# Side-chain changes in an antibody Fv against an actinomycete helix-turn-helix protein

A protein surface rich in charged side chains is well solvated, and a binder must make up for the water it displaces there. The site considered here, on a helix-turn-helix protein from Actinomycetes, posed this problem: it mixed several arginines with acidic and nonpolar residues across helices and loops. All structures and binding effects described below were computed, and none should be taken as established without experiment.

Target sequence (possibly a single domain of the protein): MTWKKLDQIRRENPVTDEEEYGQAYAEASLAFELARLVYGLRTQAGLTQTELARRMGTTQSSVARWESGGSLPTIDLLDRLGRAVDVRLELVASHHDPTSSKDSPSCAVAFGAR

Starting Fv: VH: EVQLVQSGAEVKKPGASVKVSCKASGYNITDFFIYWVRQAPGQGLEWIGEINAYLDITNFNEKFKSRATLTVDTSTSTAYLELSSLRSEDTAVYYCARSVLLRYWGQGTLVTVSS VL: DIQMTQSPSSLSASVGDRVTITCKASQNIDIYLAWFQQKPGKAPKGLIYSASRLLSGVPSRFSGSGSGTDFTLTISSLQPEDFATYYCQQTFDSKWTFGQGTKVEIK

This is the structural model for those sequences.
Amino acid sequence: MTWKKLDQIRRENPVTDEEEYGQAYAEASLAFELARLVYGLRTQAGLTQTELARRMGTTQSSVARWESGGSLPTIDLLDRLGRAVDVRLELVASHHDPTSSKDSPSCAVAFGAR
Amino acid sequence: EVQLVQSGAEVKKPGASVKVSCKASGYNITDFFIYWVRQAPGQGLEWIGEINAYLDITNFNEKFKSRATLTVDTSTSTAYLELSSLRSEDTAVYYCARSVLLRYWGQGTLVTVSS
Amino acid sequence: DIQMTQSPSSLSASVGDRVTITCKASQNIDIYLAWFQQKPGKAPKGLIYSASRLLSGVPSRFSGSGSGTDFTLTISSLQPEDFATYYCQQTFDSKWTFGQGTKVEIK
Repeated sequence: MTWKKLDQIRRENPVTDEEEYGQAYAEASLAFELARLVYGLRTQAGLTQTELARRMGTTQSSVARWESGGSLPTIDLLDRLGRAVDVRLELVASHHDPTSSKDSPSCAVAFGAR
Repeated sequence: EVQLVQSGAEVKKPGASVKVSCKASGYNITDFFIYWVRQAPGQGLEWIGEINAYLDITNFNEKFKSRATLTVDTSTSTAYLELSSLRSEDTAVYYCARSVLLRYWGQGTLVTVSS
Repeated sequence: DIQMTQSPSSLSASVGDRVTITCKASQNIDIYLAWFQQKPGKAPKGLIYSASRLLSGVPSRFSGSGSGTDFTLTISSLQPEDFATYYCQQTFDSKWTFGQGTKVEIK
């Protein structure tokens, strides 16, 4: 799934409220990034959507919806995905400091096929 | 280092059952599916089924579904294939493997079914 | 069931030869095809998945191609360690099936 870049949106809608479109774009961007992740992990494992669904205990339509950006997968579903395709997943939380490249403290949780 | 070590060769009579073990080391057995594949002498490979004990998912080749049982004992990190009502055509080397791409294999267990 | 038919069933070749093995599926399996190598007395070893993607650590002389029903494994310059039996596997549906194997022998 491909999303329009912010500069393309501004050119196509020059009088549009950027905050209104920016929020929608940000939400779609996360869904798109997770869709790419799900698609990439499935294809790297050599599985069809149906075969992945069988190993995740879900439906082919759910996998298709995640891969199209139609919904956000839960952390539980990402855990199941990792175990189905032999991938270790990590959630990392760090304090963001825009004036420094050093973030502290950070926490990490490993899941999937650790 | 990931290792899958299987139980030793077995000789069985037709109608009996066999239980092949596959002990996993170097990783947490619940993190991955374990796949079972067999190979009759001089023949190709045949998929039997797969199991993940944490996800509580077991899938079978329909050919074996009525006769095969897959289990995992997480306390011993050991997967098991039990095949019942053995026939001479069940004579094969039985393999366990880990990973969806079948990257890690056990050494194989020869099961011979003869009268 | 999806039947996988390999040809040839065996071949003789010399070190340095280009070797081509084909695999035909009884129905369209898109790109969901893997290749394995097996030496006598050993477990199979994965080579290629998704028709053309090499597993890590597999020498670049191995390549795969095809989609739909017709697939090819090519060894561009056969090495002494490549004498083995090769199998294709479809991963398109839930009942994985393998080809009958192609034995590559020293001429």

Numbering is sequential along each chain. Binder residues are marked heavy or light, and all others belong to the target. Each step made one change to the incumbent, the best design up to that point, and was judged against it.

## The heavy-chain loops and the target's C-terminal region

In the first step, engineering heavy L101Y into the starting Fv gave the target a much looser predicted partner. Heavy Leu101, in CDR-H3, had only grazed Gln44, Ala45 and Asp86, and the tyrosine variant could not be placed reliably on the target. The larger, more rigid ring may have lacked room, although no dependable structure was available to show this. Leucine was retained.

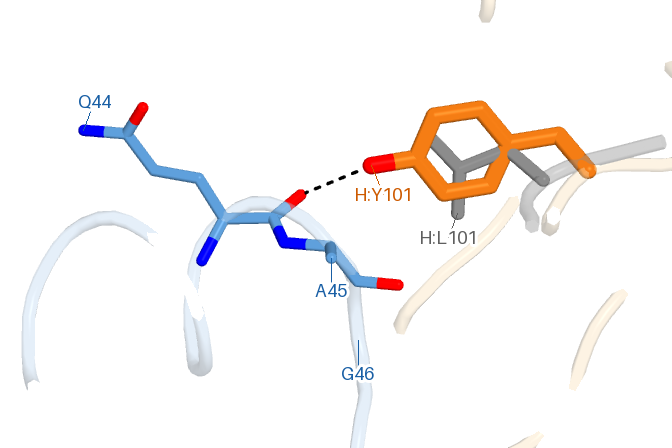
Heavy L101Y is shown with the old side chain in gray, the new one in orange, and target Gln44, Ala45 and Gly46 in blue. Here and below, any dashes link polar atoms that lie close in one sampled model; the discussion ignores those that don't recur across predictions.

Per the model, heavy D31E probably lowered affinity by a large margin. In CDR-H1, heavy Asp31 had formed salt bridges with Arg83 and Arg114, rested against Ala113 and Arg114, and hydrogen-bonded to the Arg114 backbone. Glutamate yielded no trustworthy binding geometry. Since the charge was conserved, the result suggested that these interactions depended on the shorter reach of aspartate. The change was discarded.

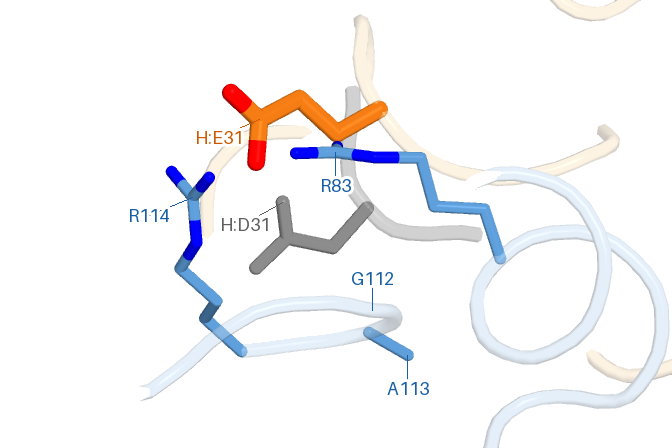
Heavy D31E is shown with target Arg83, Gly112, Ala113 and Arg114.

The call for heavy F32W was that predicted binding fell sharply. Heavy Phe32, also in CDR-H1, had lain against Asp86 and Ala113, whereas the tryptophan variant's position on the target was uncertain. A space that suited a phenyl ring may have been too tight for the broader indole. The starting design remained the incumbent.

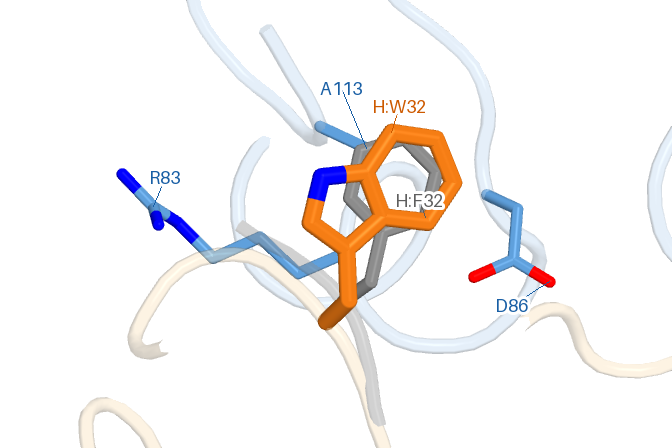
Heavy F32W appears alongside target Arg83, Asp86 and Ala113.

With heavy L55I built in, the target was expected to find the Fv an essentially unchanged partner. Heavy Leu55, in CDR-H2, had contacted Arg80 and Arg83, but the β-branched isoleucine reached only Arg80. Heavy Ile57 lost its contact with Met56, and the hydrogen bonds from heavy Asn59 to Arg54 and from light Thr91 to the Gly46 backbone disappeared, while heavy Glu50 gained packing against Arg55. These differences were apparently minor or offsetting, and the change was not adopted.

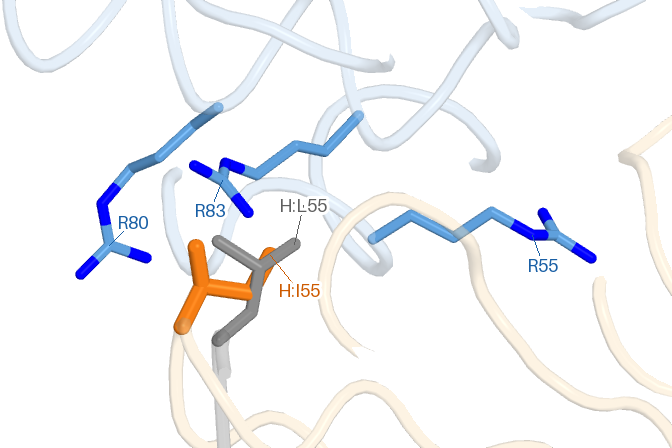
Heavy L55I is drawn with target Arg55, Arg80 and Arg83.

According to the model, heavy Y27R probably boosted affinity greatly. Heavy Tyr27, in CDR-H1, had made no persistent contact with the target. Arginine formed a salt bridge with Asp86, hydrogen-bonded to the Ala113 backbone and lay against that alanine. CDR-H3 also engaged Asp86 differently, with heavy Arg98 gaining a salt bridge to it and heavy Ser99 packing against it.

In exchange, heavy Phe32 lost contact with Ala113, heavy Tyr35 lost its hydrogen bond to Arg55, and heavy Val100 lost its backbone hydrogen bond to Asp86. A long cationic side chain can reach a carboxylate while donating a hydrogen bond to a nearby carbonyl, and the charge pairing around Asp86 plausibly outweighed these losses. This variant became the incumbent.

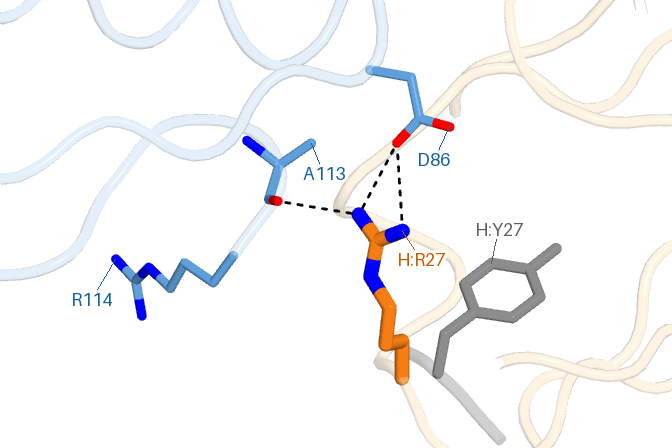
Heavy Y27R is shown with target Asp86, Ala113 and Arg114.

## The heavy chain opposite Arg55 and Arg83

For heavy E50Y, the computed verdict was that binding went down. Heavy Glu50, in CDR-H2, had formed a salt bridge with Arg55, and tyrosine merely lay against that arginine. Heavy Phe33 gained contact with Arg83, heavy Tyr35 recovered its hydrogen bond to Arg55, and light Trp96 settled against Arg55. These additions apparently could not replace a counter-charge for the guanidinium group, and glutamate was kept.

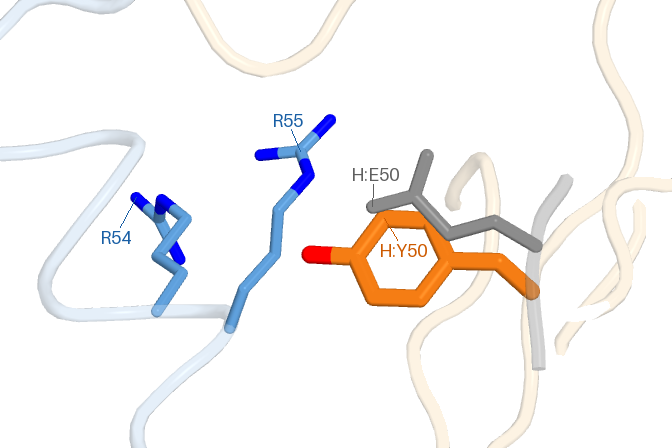
Heavy E50Y appears with target Arg54 and Arg55.

Once heavy Y54L was introduced, the target had a far looser partner in the prediction. Heavy Tyr54, in CDR-H2, had rested against Arg83, and no reliable complex emerged with leucine. An aromatic ring offers arginine a flat, polarizable face that a branched aliphatic group lacks, which may account for the loss. The incumbent stood.

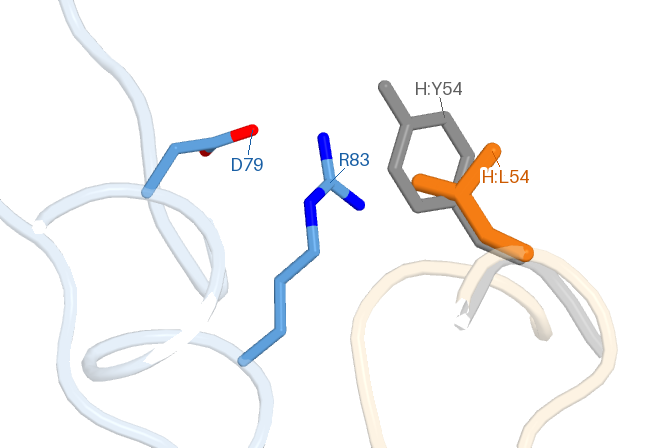
Heavy Y54L is drawn beside target Asp79 and Arg83.

The model indicated that heavy I57L probably reduced affinity. Heavy Ile57, in CDR-H2, had contacted both Arg55 and Met56, whereas leucine retained only Arg55. Elsewhere, heavy Ser99 gained a backbone hydrogen bond to Asp86 and light Phe92 met Thr48. Moving the branch point of the side chain may have spoiled a nonpolar fit against the methionine, although that contact had also vanished with heavy L55I at no evident cost. Isoleucine stayed.

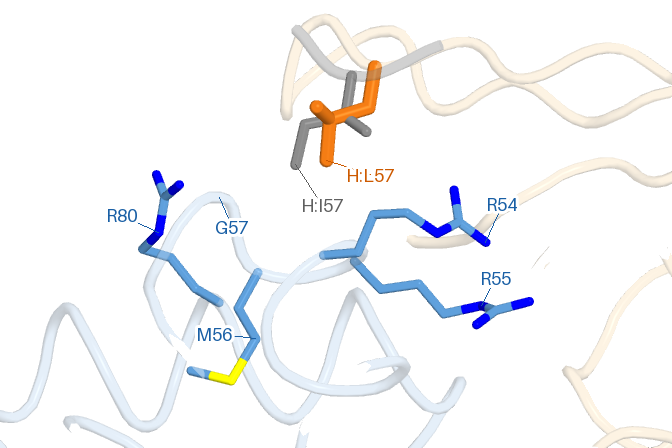
Heavy I57L is shown among target Arg54, Arg55, Met56, Gly57 and Arg80.

The call on heavy Y35R was a decline in predicted binding. In the incumbent, heavy Tyr35 of CDR-H1 made only glancing contact with Arg55 and Ala84. Arginine placed a positive charge close to Arg55, making repulsion the likely cause. Heavy Val100 gained contact with Arg55 and light Tyr49 hydrogen-bonded to the Gln44 backbone, while light Thr91 lost its bond to the Gly46 backbone. The change was dropped.

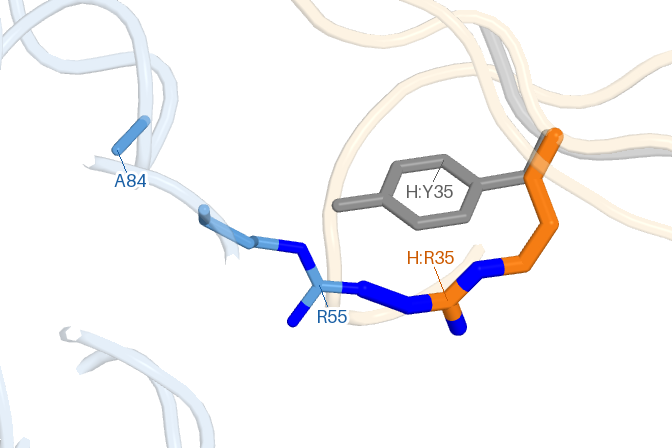
Heavy Y35R appears with target Arg55 and Ala84.

## The target loops at Gly46 and Asp86

Engineering light Y32N into the incumbent was predicted to make it a looser partner. Light Tyr32, in CDR-L1, had covered Gly46, Leu47 and Thr48, but the smaller asparagine only brushed Gly46 and Thr48. Glycine leaves the backbone accessible to a flat ring, and losing that cover probably outweighed the contacts that heavy Tyr35, heavy Val100 and light Trp96 gained with Arg55. Tyrosine was retained.

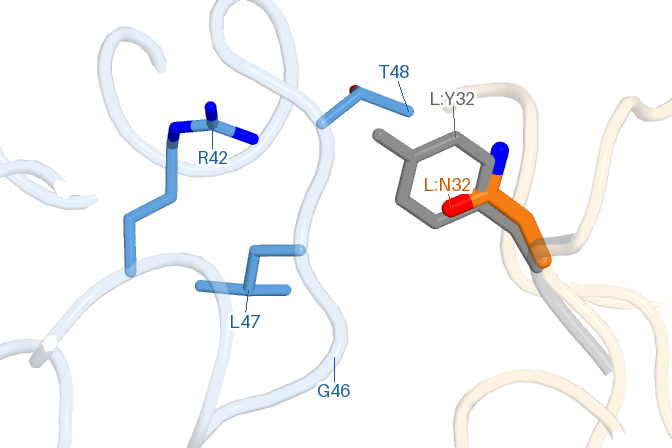
Light Y32N is drawn with target Arg42, Gly46, Leu47 and Thr48.

Per the model, heavy R27H probably weakened affinity. Histidine lost the arginine's salt bridge to Asp86, along with its hydrogen bond and packing at Ala113, and only skimmed Arg114. Heavy Arg98 no longer paired with Asp86 and heavy Ser99 no longer lay against it, although heavy Val100 regained its backbone hydrogen bond. Being shorter and mostly uncharged at neutral pH, histidine was presumably unable to sustain this network. Arginine was kept.

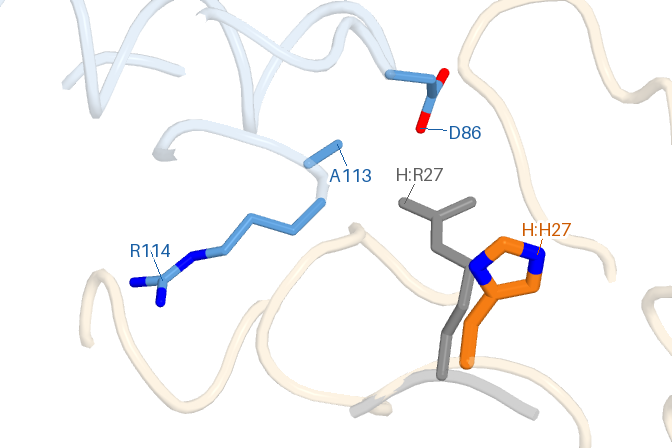
Heavy R27H is shown with target Asp86, Ala113 and Arg114.

For heavy S99H, the call was that predicted binding went up. Heavy Ser99, in CDR-H3, had simply rested against Asp86; histidine preserved that contact and added a backbone hydrogen bond to it. Light Phe92 also closed against Thr48, and light Trp96 against Arg55. Because the new bond involved the main chain, histidine may have acted by settling the loop's conformation. That bond was unlikely to be the whole explanation, since it had also appeared with heavy I57L. The variant, carrying heavy Y27R/S99H, became the incumbent.

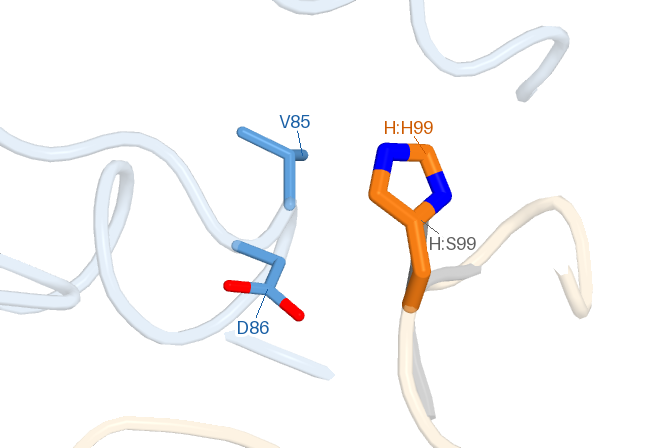
Heavy S99H appears beside target Val85 and Asp86.

With light F92Y in place, the target was expected to find the Fv much the same partner as before. Both rings at this CDR-L3 position lay against Thr48, and no other contacts changed. The added hydroxyl seemed neither to find a partner nor to obstruct one, and phenylalanine was carried forward.

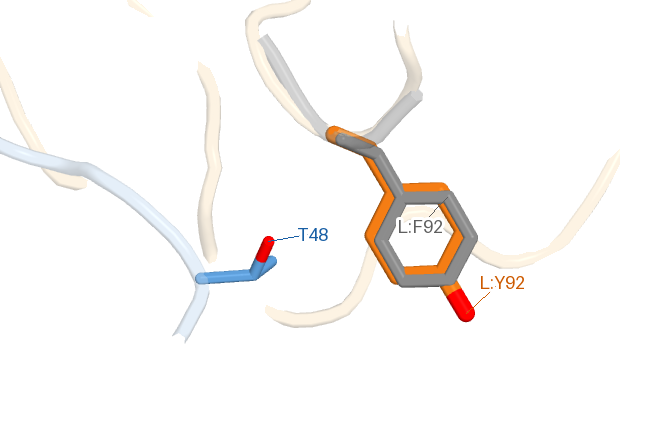
Light F92Y is drawn next to target Thr48.

## Positions facing Arg83, Thr43 and Ala113

By the model's estimate, heavy N52Y probably cut affinity severely. Heavy Asn52, in CDR-H2, had scarcely reached Arg83, and tyrosine made only marginal contact with Arg55 and Arg83. The Fv, however, shifted on the target. CDR-H1 lost the hydrogen bond from heavy Arg27 to the Ala113 backbone, the backbone hydrogen bond from heavy Thr30 to Arg83, and the packing of heavy Asp31 against Ala113. The bulky ring appeared to have displaced a neighbouring loop from its partners while contributing little itself. The change was rejected.

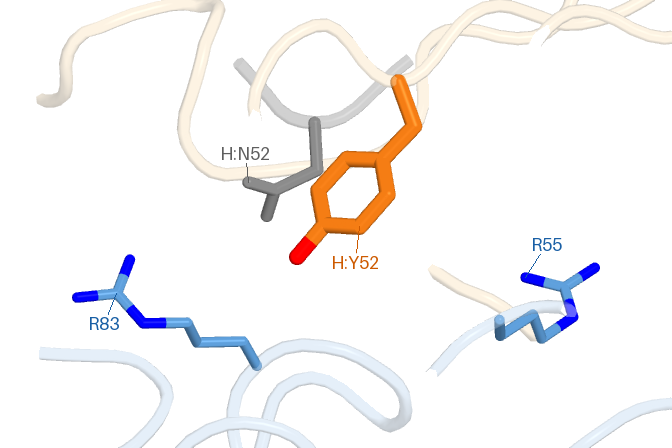
Heavy N52Y is shown with target Arg55 and Arg83.

The computed verdict on light S50N was that binding stayed about flat. Light Ser50, in CDR-L2, had made faint contact with Thr43 and Gly46, and asparagine formed a hydrogen bond to the Thr43 backbone. Such a bond may only have repaid the cost of removing water from the groups involved. Serine remained in the incumbent.

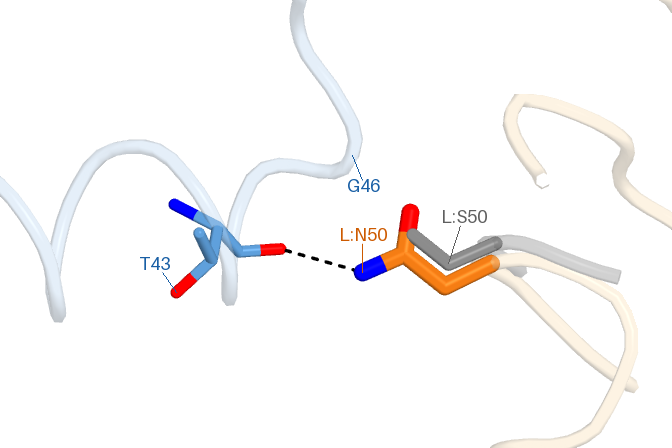
Light S50N appears with target Thr43 and Gly46.

When heavy R27M was engineered in, the modelled Fv became a far looser partner. Methionine made no lasting target contact, forfeiting the salt bridge to Asp86 and the hydrogen bond to the Ala113 backbone. Heavy Arg98 again lost its salt bridge to Asp86, and light Thr91 its bond to the Gly46 backbone. A new salt bridge from heavy Glu50 to Arg54 and a restored backbone hydrogen bond from heavy Val100 to Asp86 did not compensate. Taken with tyrosine and histidine, methionine suggested that size or length alone was insufficient here and that the charged guanidinium mattered. Arginine was retained.

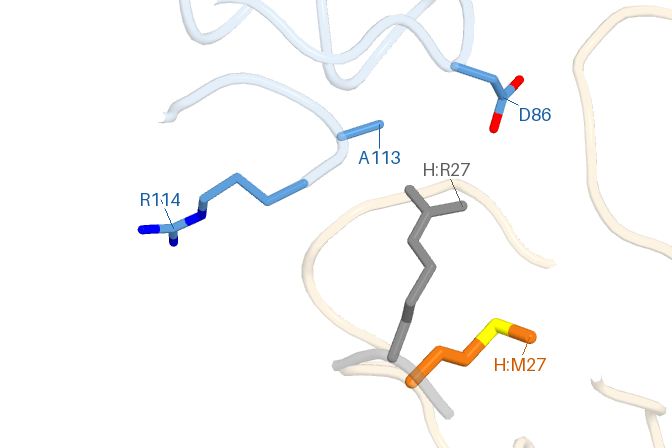
Heavy R27M is drawn with target Asp86, Ala113 and Arg114.

## The whole interface

The best design carried heavy Y27R/S99H and an unaltered light chain. Its predicted binding was far better than that of the starting Fv, and its interface was modelled with moderate confidence.

Final Fv: VH: EVQLVQSGAEVKKPGASVKVSCKASGRNITDFFIYWVRQAPGQGLEWIGEINAYLDITNFNEKFKSRATLTVDTSTSTAYLELSSLRSEDTAVYYCARHVLLRYWGQGTLVTVSS VL: DIQMTQSPSSLSASVGDRVTITCKASQNIDIYLAWFQQKPGKAPKGLIYSASRLLSGVPSRFSGSGSGTDFTLTISSLQPEDFATYYCQQTFDSKWTFGQGTKVEIK

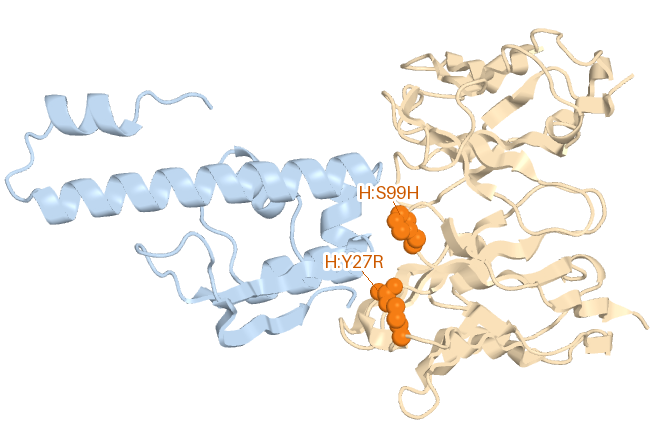
The whole final complex is shown with the target in pale blue, the binder in pale orange, and the side chains changed by heavy Y27R/S99H as orange spheres.

The predictions favored a binder that matched the target's charges locally. Asp86 was best served by arginine at heavy 27, supported by heavy Arg98 and histidine at heavy 99. The target's arginines called for acids, with a short aspartate at heavy 31 for Arg83 and glutamate at heavy 50 for Arg55. Around these pairs, the predictions favored aromatic rings at heavy 54 against Arg83 and at light 32 over the Gly46 loop, together with phenylalanine at heavy 32 and isoleucine at heavy 57. Heavy Phe33, heavy Val100 and light Trp96 supplied further packing but were not varied.

Modest changes at heavy 55, light 50 and light 92 were tolerated without predicted gain. The predictions argued against placing a positive charge beside Arg55, removing or lengthening the side chains tested in the salt bridges, and introducing larger aromatic residues at heavy 32, 52 or 101, even where the original residue made little contact with the target.